The starting design is a 92-residue helical minibinder that lies against a largely helical face of its target, a STAS/SEC14 domain-containing protein from Yaniella.

Target sequence: MIDSLQLNDNLITIKVSGTVDRDDWQQVTDMVNEALEHHERVSVLADLTHLDSFTAGAVYEDTKLGIKNLGSLDHFDKIAVLTEQQWLERGAQVAEKLLPNVDVRVFDTAETQQAHRWVTNAS

Starting design: SDELKRRVERVLEEFRRTMERQFERFRRNPGRYSERARRRLLAYRAYFDFFPGGALQHLAERADELSEEEVRDVERILDLYDDVIRRIERLQ

A model of the two together, with the target as the first chain:
């Protein structure tokens, strides 16, 4: 479920817990689309510290949307992910290496302040 | 449950092999492929390795816990992978 979902300037901040389902995913995608209507580039801070899983429905909807929007990846600036789940860490490392215009970085769940500073370029 | 897990593994392996084959073709034949095709191939790899691939593996490890509706959603994801494999093979 979504614990918080906020858009401040060009930064989307998301915090989730437990299971993310199809309805949760729709709320996230709606906010991303709204942000991209008002900003050339968007940054994301995703706090997945308490995430247990995604439903198959959420993964299906994400995959459909991702295929449609592969040409729009240049509209993301920085993506910070707070997680200890290894499959997400591995995926983010690959994305960081392959996407020259998007910075993707994973932070330990104890590094919330560092993640926020990094994603806003406050360092 | 074991059958769904094996299907997922088979499709993910086919995707991985298709990506490897296409990167090799692009590397060996730099004049045959547009810059647009290169950016799309990179985007497919980056996106699918970031989320759907790992998420699908995670779902497959829990195959015994999935409802029939969730099994159908996994099958729909696999159909999307088949479509993506065909699109990647056609990149020029």
């Amino acid at each position: 479920m979504i614990d918080s979902l906020q858009l401040n300037d060009n930064l989307i901040t998301i915090k989730v817990s437990g299971t993310v389902d199809r309805d949760d995913w729709q709320q996230v995608t709606d906010m991303v689309n709204e942000a991209l209507e008002h900003h050339e580039r968007v940054s994301v801070l995703a706090d997945l510290t308490h995430l247990d899983s995604f439903t198959a429905g959420a993964v299906y909807e994400d995959t459909k949307l991702g295929i449609k929007n592969l040409g729009s990846l240049d509209h993301f600036d920085k993506i910070a992910v707070l997680t200890e789940q290894q499959w997400l860490e591995r995926g983010a490392q690959v994305a960081e290496k392959l996407l020259p215009n998007v910075d993707v970085r994973v932070f330990d769940t104890a590094e919330t302040q560092q993640a926020h500073r990094w994603v806003t370029n406050a360092s | 449950s074991d059958e769904l897990k094996r299907r997922v593994e088979r499709v993910l392996e086919e995707f991985r092999r298709t990506m490897e084959r296409q990167f090799e073709r692009f590397r060996r034949n730099p004049g045959r492929y547009s810059e647009r095709a290169r950016r799309r191939l990179l985007a497919y790899r980056a996106y699918f390795d970031f989320f759907p691939g790992g998420a699908l593996q995670h779902l497959a490890e829990r195959a015994d816990e999935l409802s029939e509706e969730e099994v159908r959603d996994v099958e729909r994801i696999l159909d999307l992978y088949d479509d993506v494999i065909r699109r990647i093979e056609r990149l020029q």

The binder's second helix runs past target Leu70 and Leu98, and the loop after it sets Phe51 among target Phe54, Val59, Asp62 and Trp87. The third helix covers target Val59, while the fourth follows the target from Ala56 to Ile67 and forms a salt bridge to its Arg22. All structures and outcomes here are computed, and none has been confirmed by experiment.

The first variant puts leucine in place of Ala43 in the binder's second helix, and is predicted to improve binding. Alanine meets only target Leu70, whereas leucine also reaches Leu73, and binder Arg39 gains a salt bridge to target Asp74. The longer side chain probably covers this hydrophobic patch more fully. This becomes the running best.

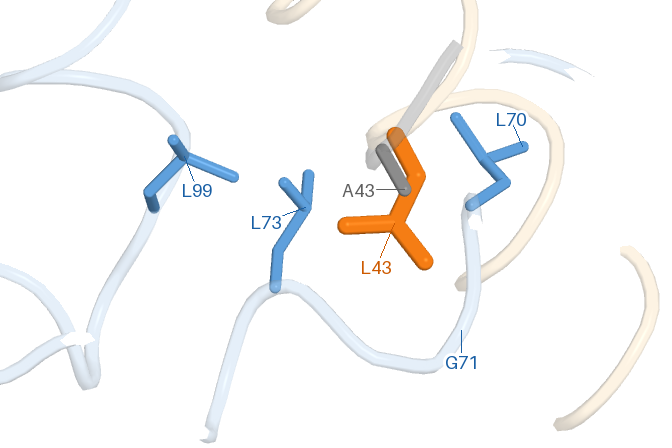
Leucine in place of Ala43 near target Leu70 and Leu73, with the old side chain gray, the new one orange and target residues blue. Here and below, any dashes link polar atoms that lie close in one sampled model; the text counts only contacts that most of the models share.

Next come arginine in place of Tyr47, alanine in place of Phe51, histidine in place of Gly54 and lysine in place of Arg76, which together are computed to be neutral. Arg47 turns tyrosine's hydrogen bond with target Asp62 into a salt bridge, and His54 reaches target Arg90 and Gly91. Ala51 gives up nearly all the ring's packing, and Lys76 stays on target Tyr60. Gains may be offsetting losses, and the set is not kept.

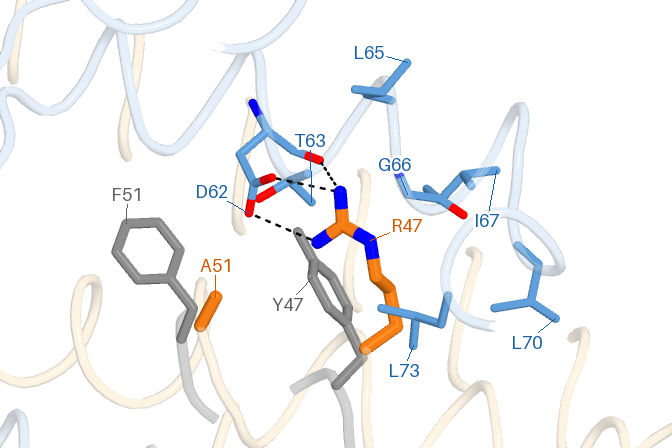
Arginine in place of Tyr47 and alanine in place of Phe51, with target Asp62, Gly66, Leu70 and Leu73.

Combining glutamate in place of Phe51, threonine in place of Leu59, glutamine in place of Glu70 and histidine in place of Arg76 is predicted to impair binding severely. Glu51 brings a negative charge close to target Asp62, where the ring used to pack. Thr59 loses target Val59 but hydrogen-bonds to the backbone of target Phe54, while Gln70 and His76 keep their predecessors' packing partners. The glutamate is the natural suspect, though this variant cannot single it out.

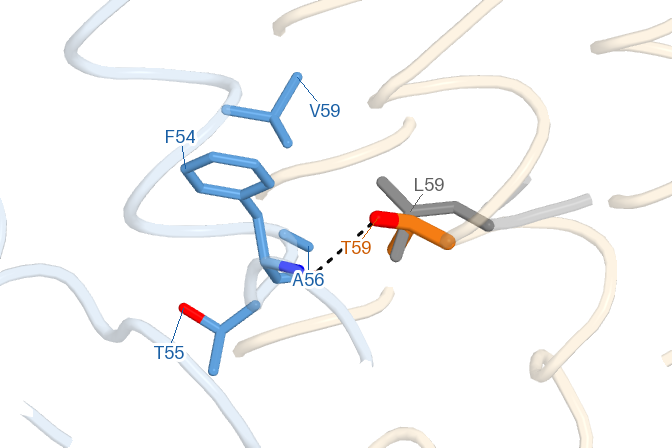
Threonine in place of Leu59, with target Phe54, Ala56 and Val59.

On its own, glutamate in place of Phe51 is computed to be strongly unfavorable. The loop residue now makes no lasting contact, and the second helix loses packing against target Leu70, Val94 and Ala95. This change is thus enough for a large loss, probably because a carboxylate suits neither the hydrophobic site nor the aspartate in it.

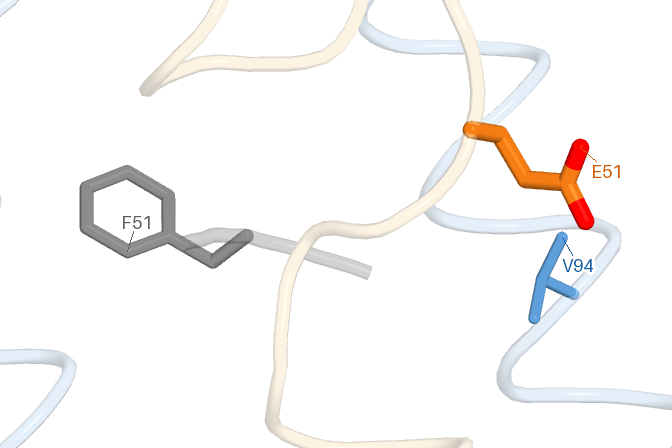
Glutamate in place of Phe51, with the old binder laid onto the new pose and target Val94 drawn.

Leucine in place of Phe51 is predicted to impair binding, though less severely. Of the ring's partners, only target Trp87 remains within grazing distance. Hydrophobic character alone seems insufficient here, and the ring's reach and flat shape probably matter. The earlier alanine may have been tolerated because of the changes accompanying it.

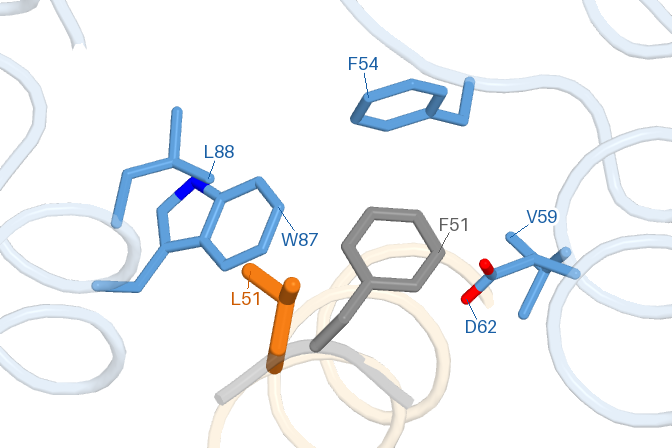
Leucine in place of Phe51, with target Phe54, Val59, Asp62 and Trp87.

A variant with arginine in place of Leu42, isoleucine in place of Arg45, arginine in place of Tyr47 and glutamine in place of His58 is computed to be favorable. In the second helix, Arg42 settles against target Leu98, which leucine only brushed, and Ile45 maintains its position's contact with that residue. Arg47 keeps a hydrogen bond to the backbone of target Asp62, pairs with its charge, and extends to target Leu73. In the third helix, Gln58 rests more fully on target Trp87 than histidine did. The salt bridge is an appealing explanation, but no change is isolated. All four are carried into the running best.

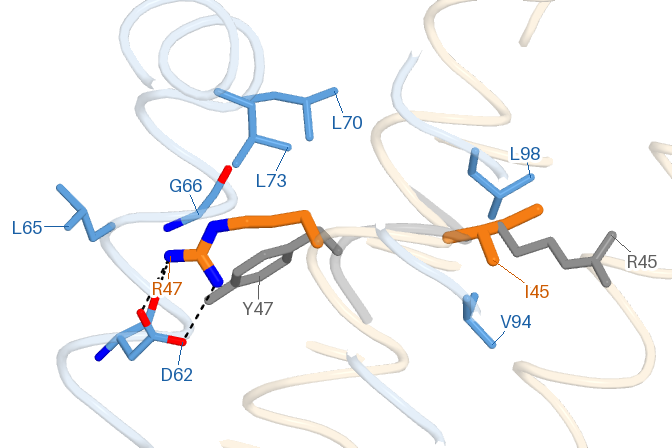
Arginine in place of Tyr47 and isoleucine in place of Arg45, with target Asp62, Leu70, Leu73 and Leu98.

With leucine in place of Arg40, predicted binding stays about the same. Both side chains merely skim target Leu70 from the second helix, so the added hydrophobicity apparently has little to work on. Arg40 stays.

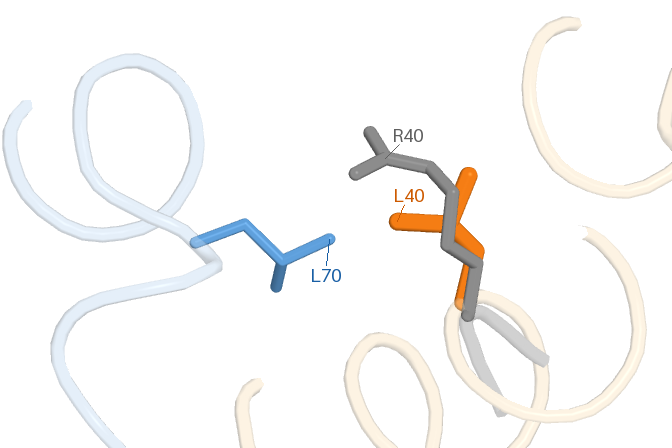
Leucine in place of Arg40, beside target Leu70.

Leucine in place of Phe50, at the end of the second helix, is computed to make no real difference. It holds target Leu88 and Gly91 and exchanges target Ala92 for Trp87. Unlike its neighbor in the loop, this position seems equally content with an aliphatic side chain, though the running best retains phenylalanine.

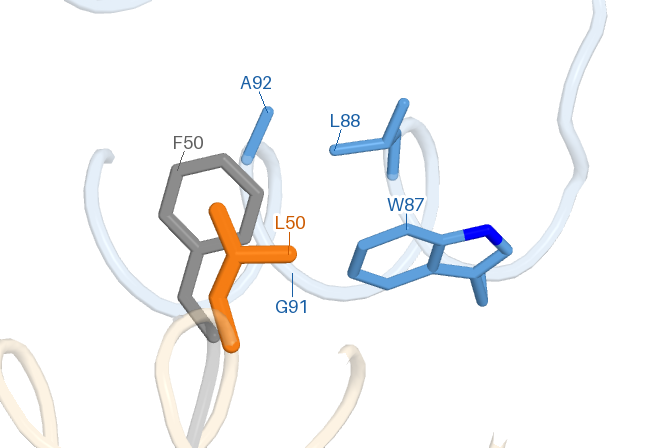
Leucine in place of Phe50, with target Trp87, Leu88, Gly91 and Ala92.

In the fourth helix, asparagine in place of Asp73 leaves predicted binding essentially unchanged. The neutral amide loses the salt bridge to target Arg22 and the contact with target Gly57, keeping only Ala56. That ion pair evidently contributes little, perhaps because water competes well for both charges.

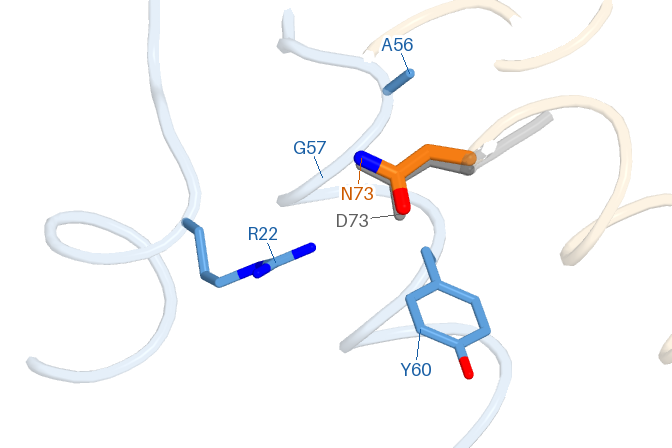
Asparagine in place of Asp73, with target Arg22, Ala56 and Gly57.

Aspartate in place of Glu70, a turn earlier, is computed to be neutral. The charge is preserved, but the shorter side chain draws back until it scarcely meets target Ala56. The packing that glutamate offers there looks dispensable.

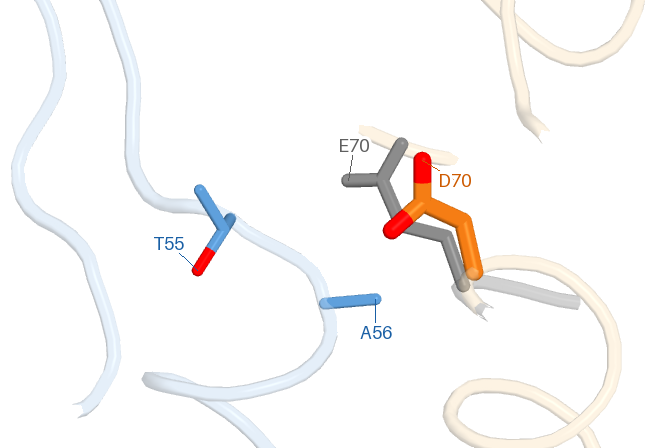
Aspartate in place of Glu70, near target Thr55 and Ala56.

Farther along that helix, glutamate in place of Asp83 has no appreciable predicted effect. Aspartate only grazes target Ile67, and the longer acid finds no stable partner, as might be expected at the rim of an interface.

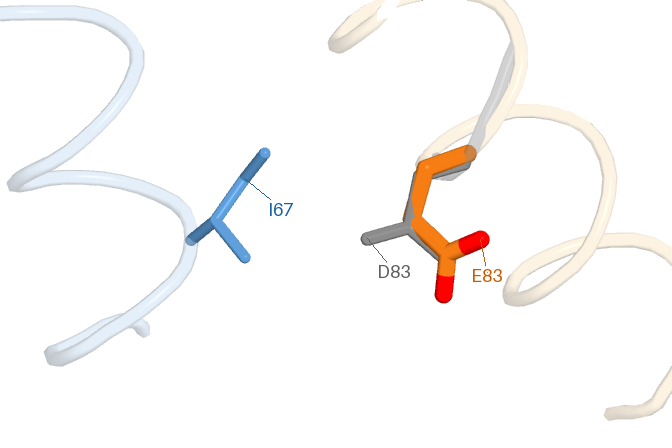
Glutamate in place of Asp83, near target Ile67.

Lysine in place of Arg76, now tried alone, is predicted neither to improve nor to impair binding. Either long, basic side chain can lie against the ring of target Tyr60, so the guanidinium group seems unnecessary. Binder Leu59 slips off target Thr55 without evident cost.

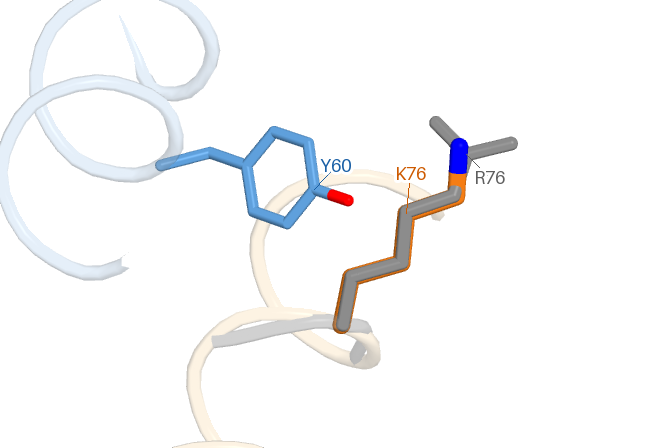
Lysine in place of Arg76, beside target Tyr60.

Back in the second helix, phenylalanine in place of Ile45 is computed to be about level with the running best. The ring keeps target Leu98 and adds Val94, but the wider coverage brings no advantage, and the contacts do not show why. Isoleucine stays.

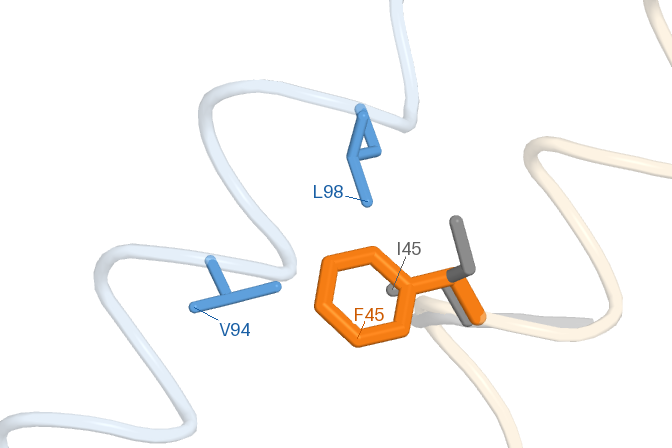
Phenylalanine in place of Ile45, with target Val94 and Leu98.

Together, proline in place of Leu43, glycine in place of Phe48, leucine in place of Arg76 and leucine in place of Val84 are predicted to impair binding greatly. Pro43 leaves target Leu70 and Leu73 for Pro100, and Gly48 gives up the ring's hold on target Thr63, Gly66 and Ile67. Binder Arg47 also loses its leucine partners. The new leucines in the fourth helix still meet target Tyr60 and Ile67. Because proline and glycine both tend to destabilize helices, a disturbed second helix is a plausible cause.

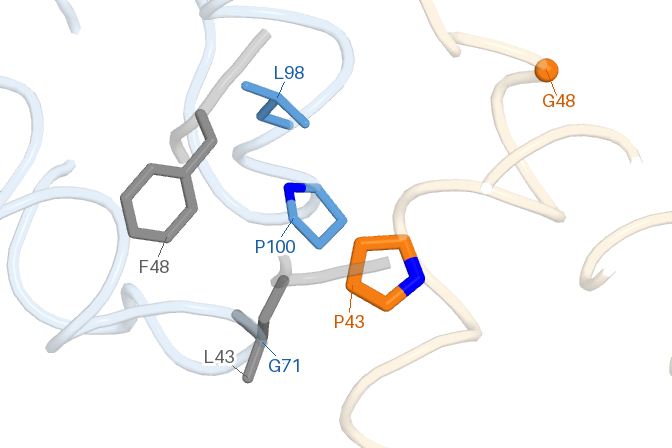
Proline in place of Leu43 and glycine in place of Phe48, with the old binder laid onto the new pose and target Gly71, Leu98 and Pro100 drawn.

Arginine in place of Glu70 leaves computed binding much as it is. Where glutamate rested on target Ala56, arginine makes only glancing contact with that residue and target Thr55. Taken with the aspartate variant, this suggests that neither length nor charge matters much here.

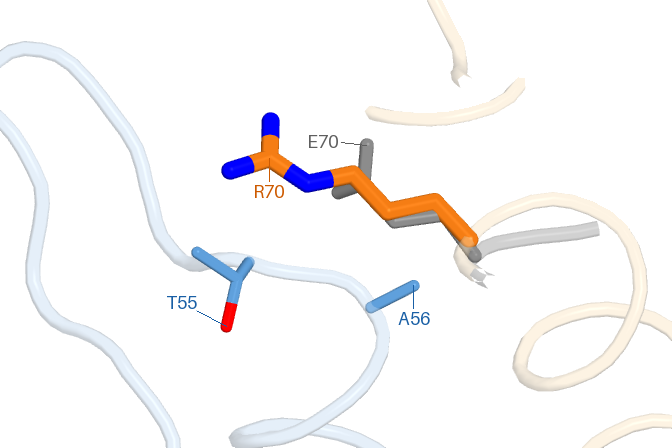
Arginine in place of Glu70, near target Thr55 and Ala56.

Next door, arginine in place of Glu69 is predicted to be neutral. Neither side chain engages the target consistently, which probably explains why reversing the charge goes unnoticed.

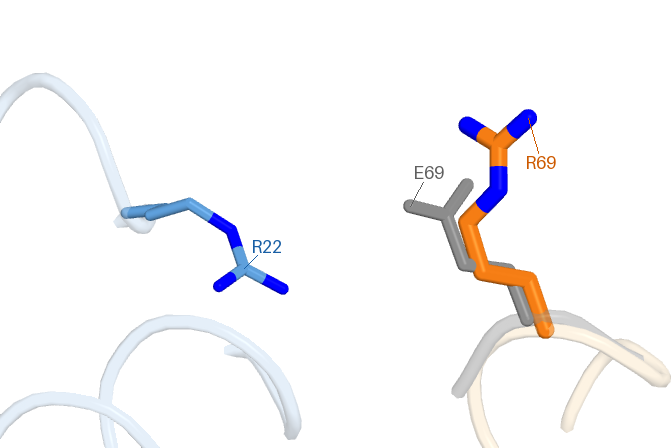
Arginine in place of Glu69, with target Arg22.

Another variant carries phenylalanine in place of Leu43, aspartate in place of Phe51, phenylalanine in place of Leu56 and glycine in place of Leu59, and is computed to be highly unfavorable. The binder can no longer be placed reliably, so there are no new contacts to interpret. In the running best, Leu43 covers target Leu70 and Leu73, Leu56 brushes target Val59, and Leu59 spans target Thr55, Ala56 and Val59. An acid at binder position 51 recalls the glutamate result, but lost or crowded packing at these other sites could contribute too.

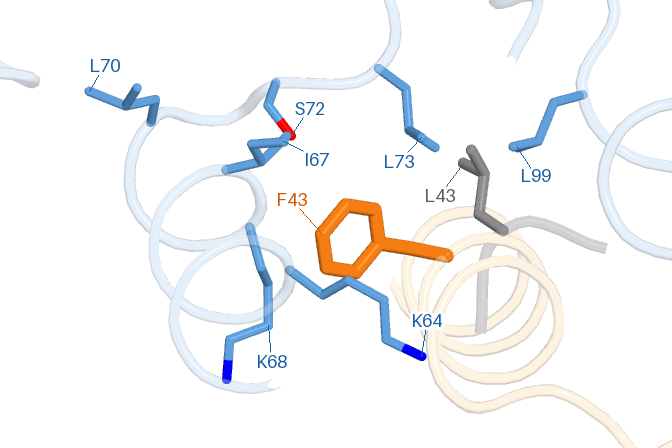
Phenylalanine in place of Leu43, with target Ile67, Leu70, Leu73 and Leu99.

With alanine in place of Leu43, isoleucine in place of Tyr44, isoleucine in place of Phe48 and phenylalanine in place of Ile77, binding is predicted to be badly impaired. Ala43 hardly reaches target Leu70 and Leu73, although Ile44 still meets the former. Ile48 retains only target Ile67, and Phe77 keeps target Val59 while shifting from target Tyr60 to Thr63. Undoing the earlier gain at position 43 probably costs something, and thinner packing at position 48 may add to it, but the shares cannot be separated.

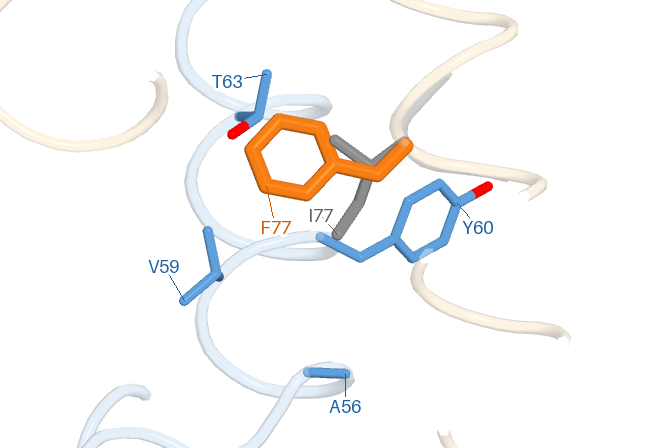
Phenylalanine in place of Ile77, with target Val59, Tyr60 and Thr63.

Valine in place of Arg47 is computed to be unfavorable. It still touches target Gly66 and Leu70, but falls short of Leu73 and can form neither the salt bridge nor the backbone hydrogen bond with target Asp62. The site appears to prefer a long side chain with a polar tip, which both arginine and the original tyrosine supply. Valine's weaker preference for helices may also play a part.

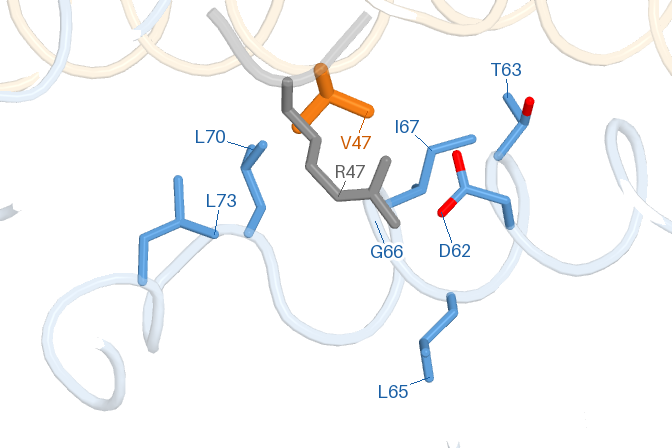
Valine in place of Arg47, with target Asp62, Gly66, Leu70 and Leu73.

The best design overall therefore differs from the start by Arg42, Leu43, Ile45, Arg47 and Gln58. These changes together are predicted to improve binding, and the interface is modelled with confidence.

Final design: SDELKRRVERVLEEFRRTMERQFERFRRNPGRYSERARRRLRLYIARFDFFPGGALQQLAERADELSEEEVRDVERILDLYDDVIRRIERLQ

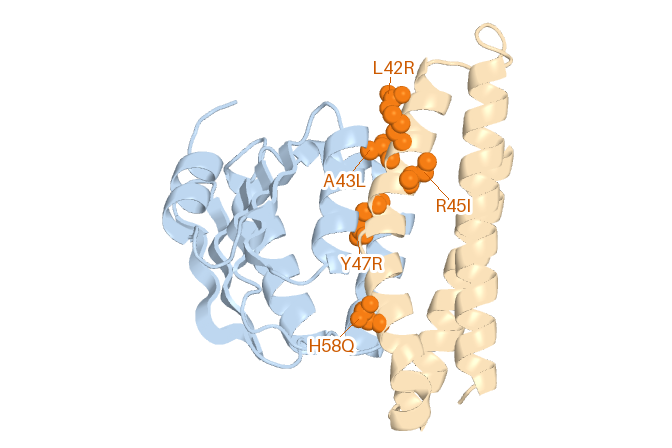
The whole final complex, with the target pale blue, the binder pale orange and the side chains that differ from the start as orange spheres.

Against this target, the predictions favor broad hydrophobic packing around a polar contact with its Asp62. The clearest preferences on the binder are leucine at 43 to span target Leu70 and Leu73, a long hydrogen-bond donor such as arginine at 47 to reach target Asp62, and phenylalanine at 51 against target Phe54 and Trp87. Binder Phe48, Leu59 and Ile77 line the target helix from Ala56 to Ile67 and seem worth keeping, although they were changed only in combination with others.

There is more freedom at binder positions 45 and 50, which accept either aliphatic or aromatic side chains, and the changes tried singly at 40, 69, 70, 73, 76 and 83 make little difference. The predictions argue against an acid at 51, against even leucine there, and against a short nonpolar residue at 47. With less certainty, they also discourage proline or glycine where the binder's helices pack against the target.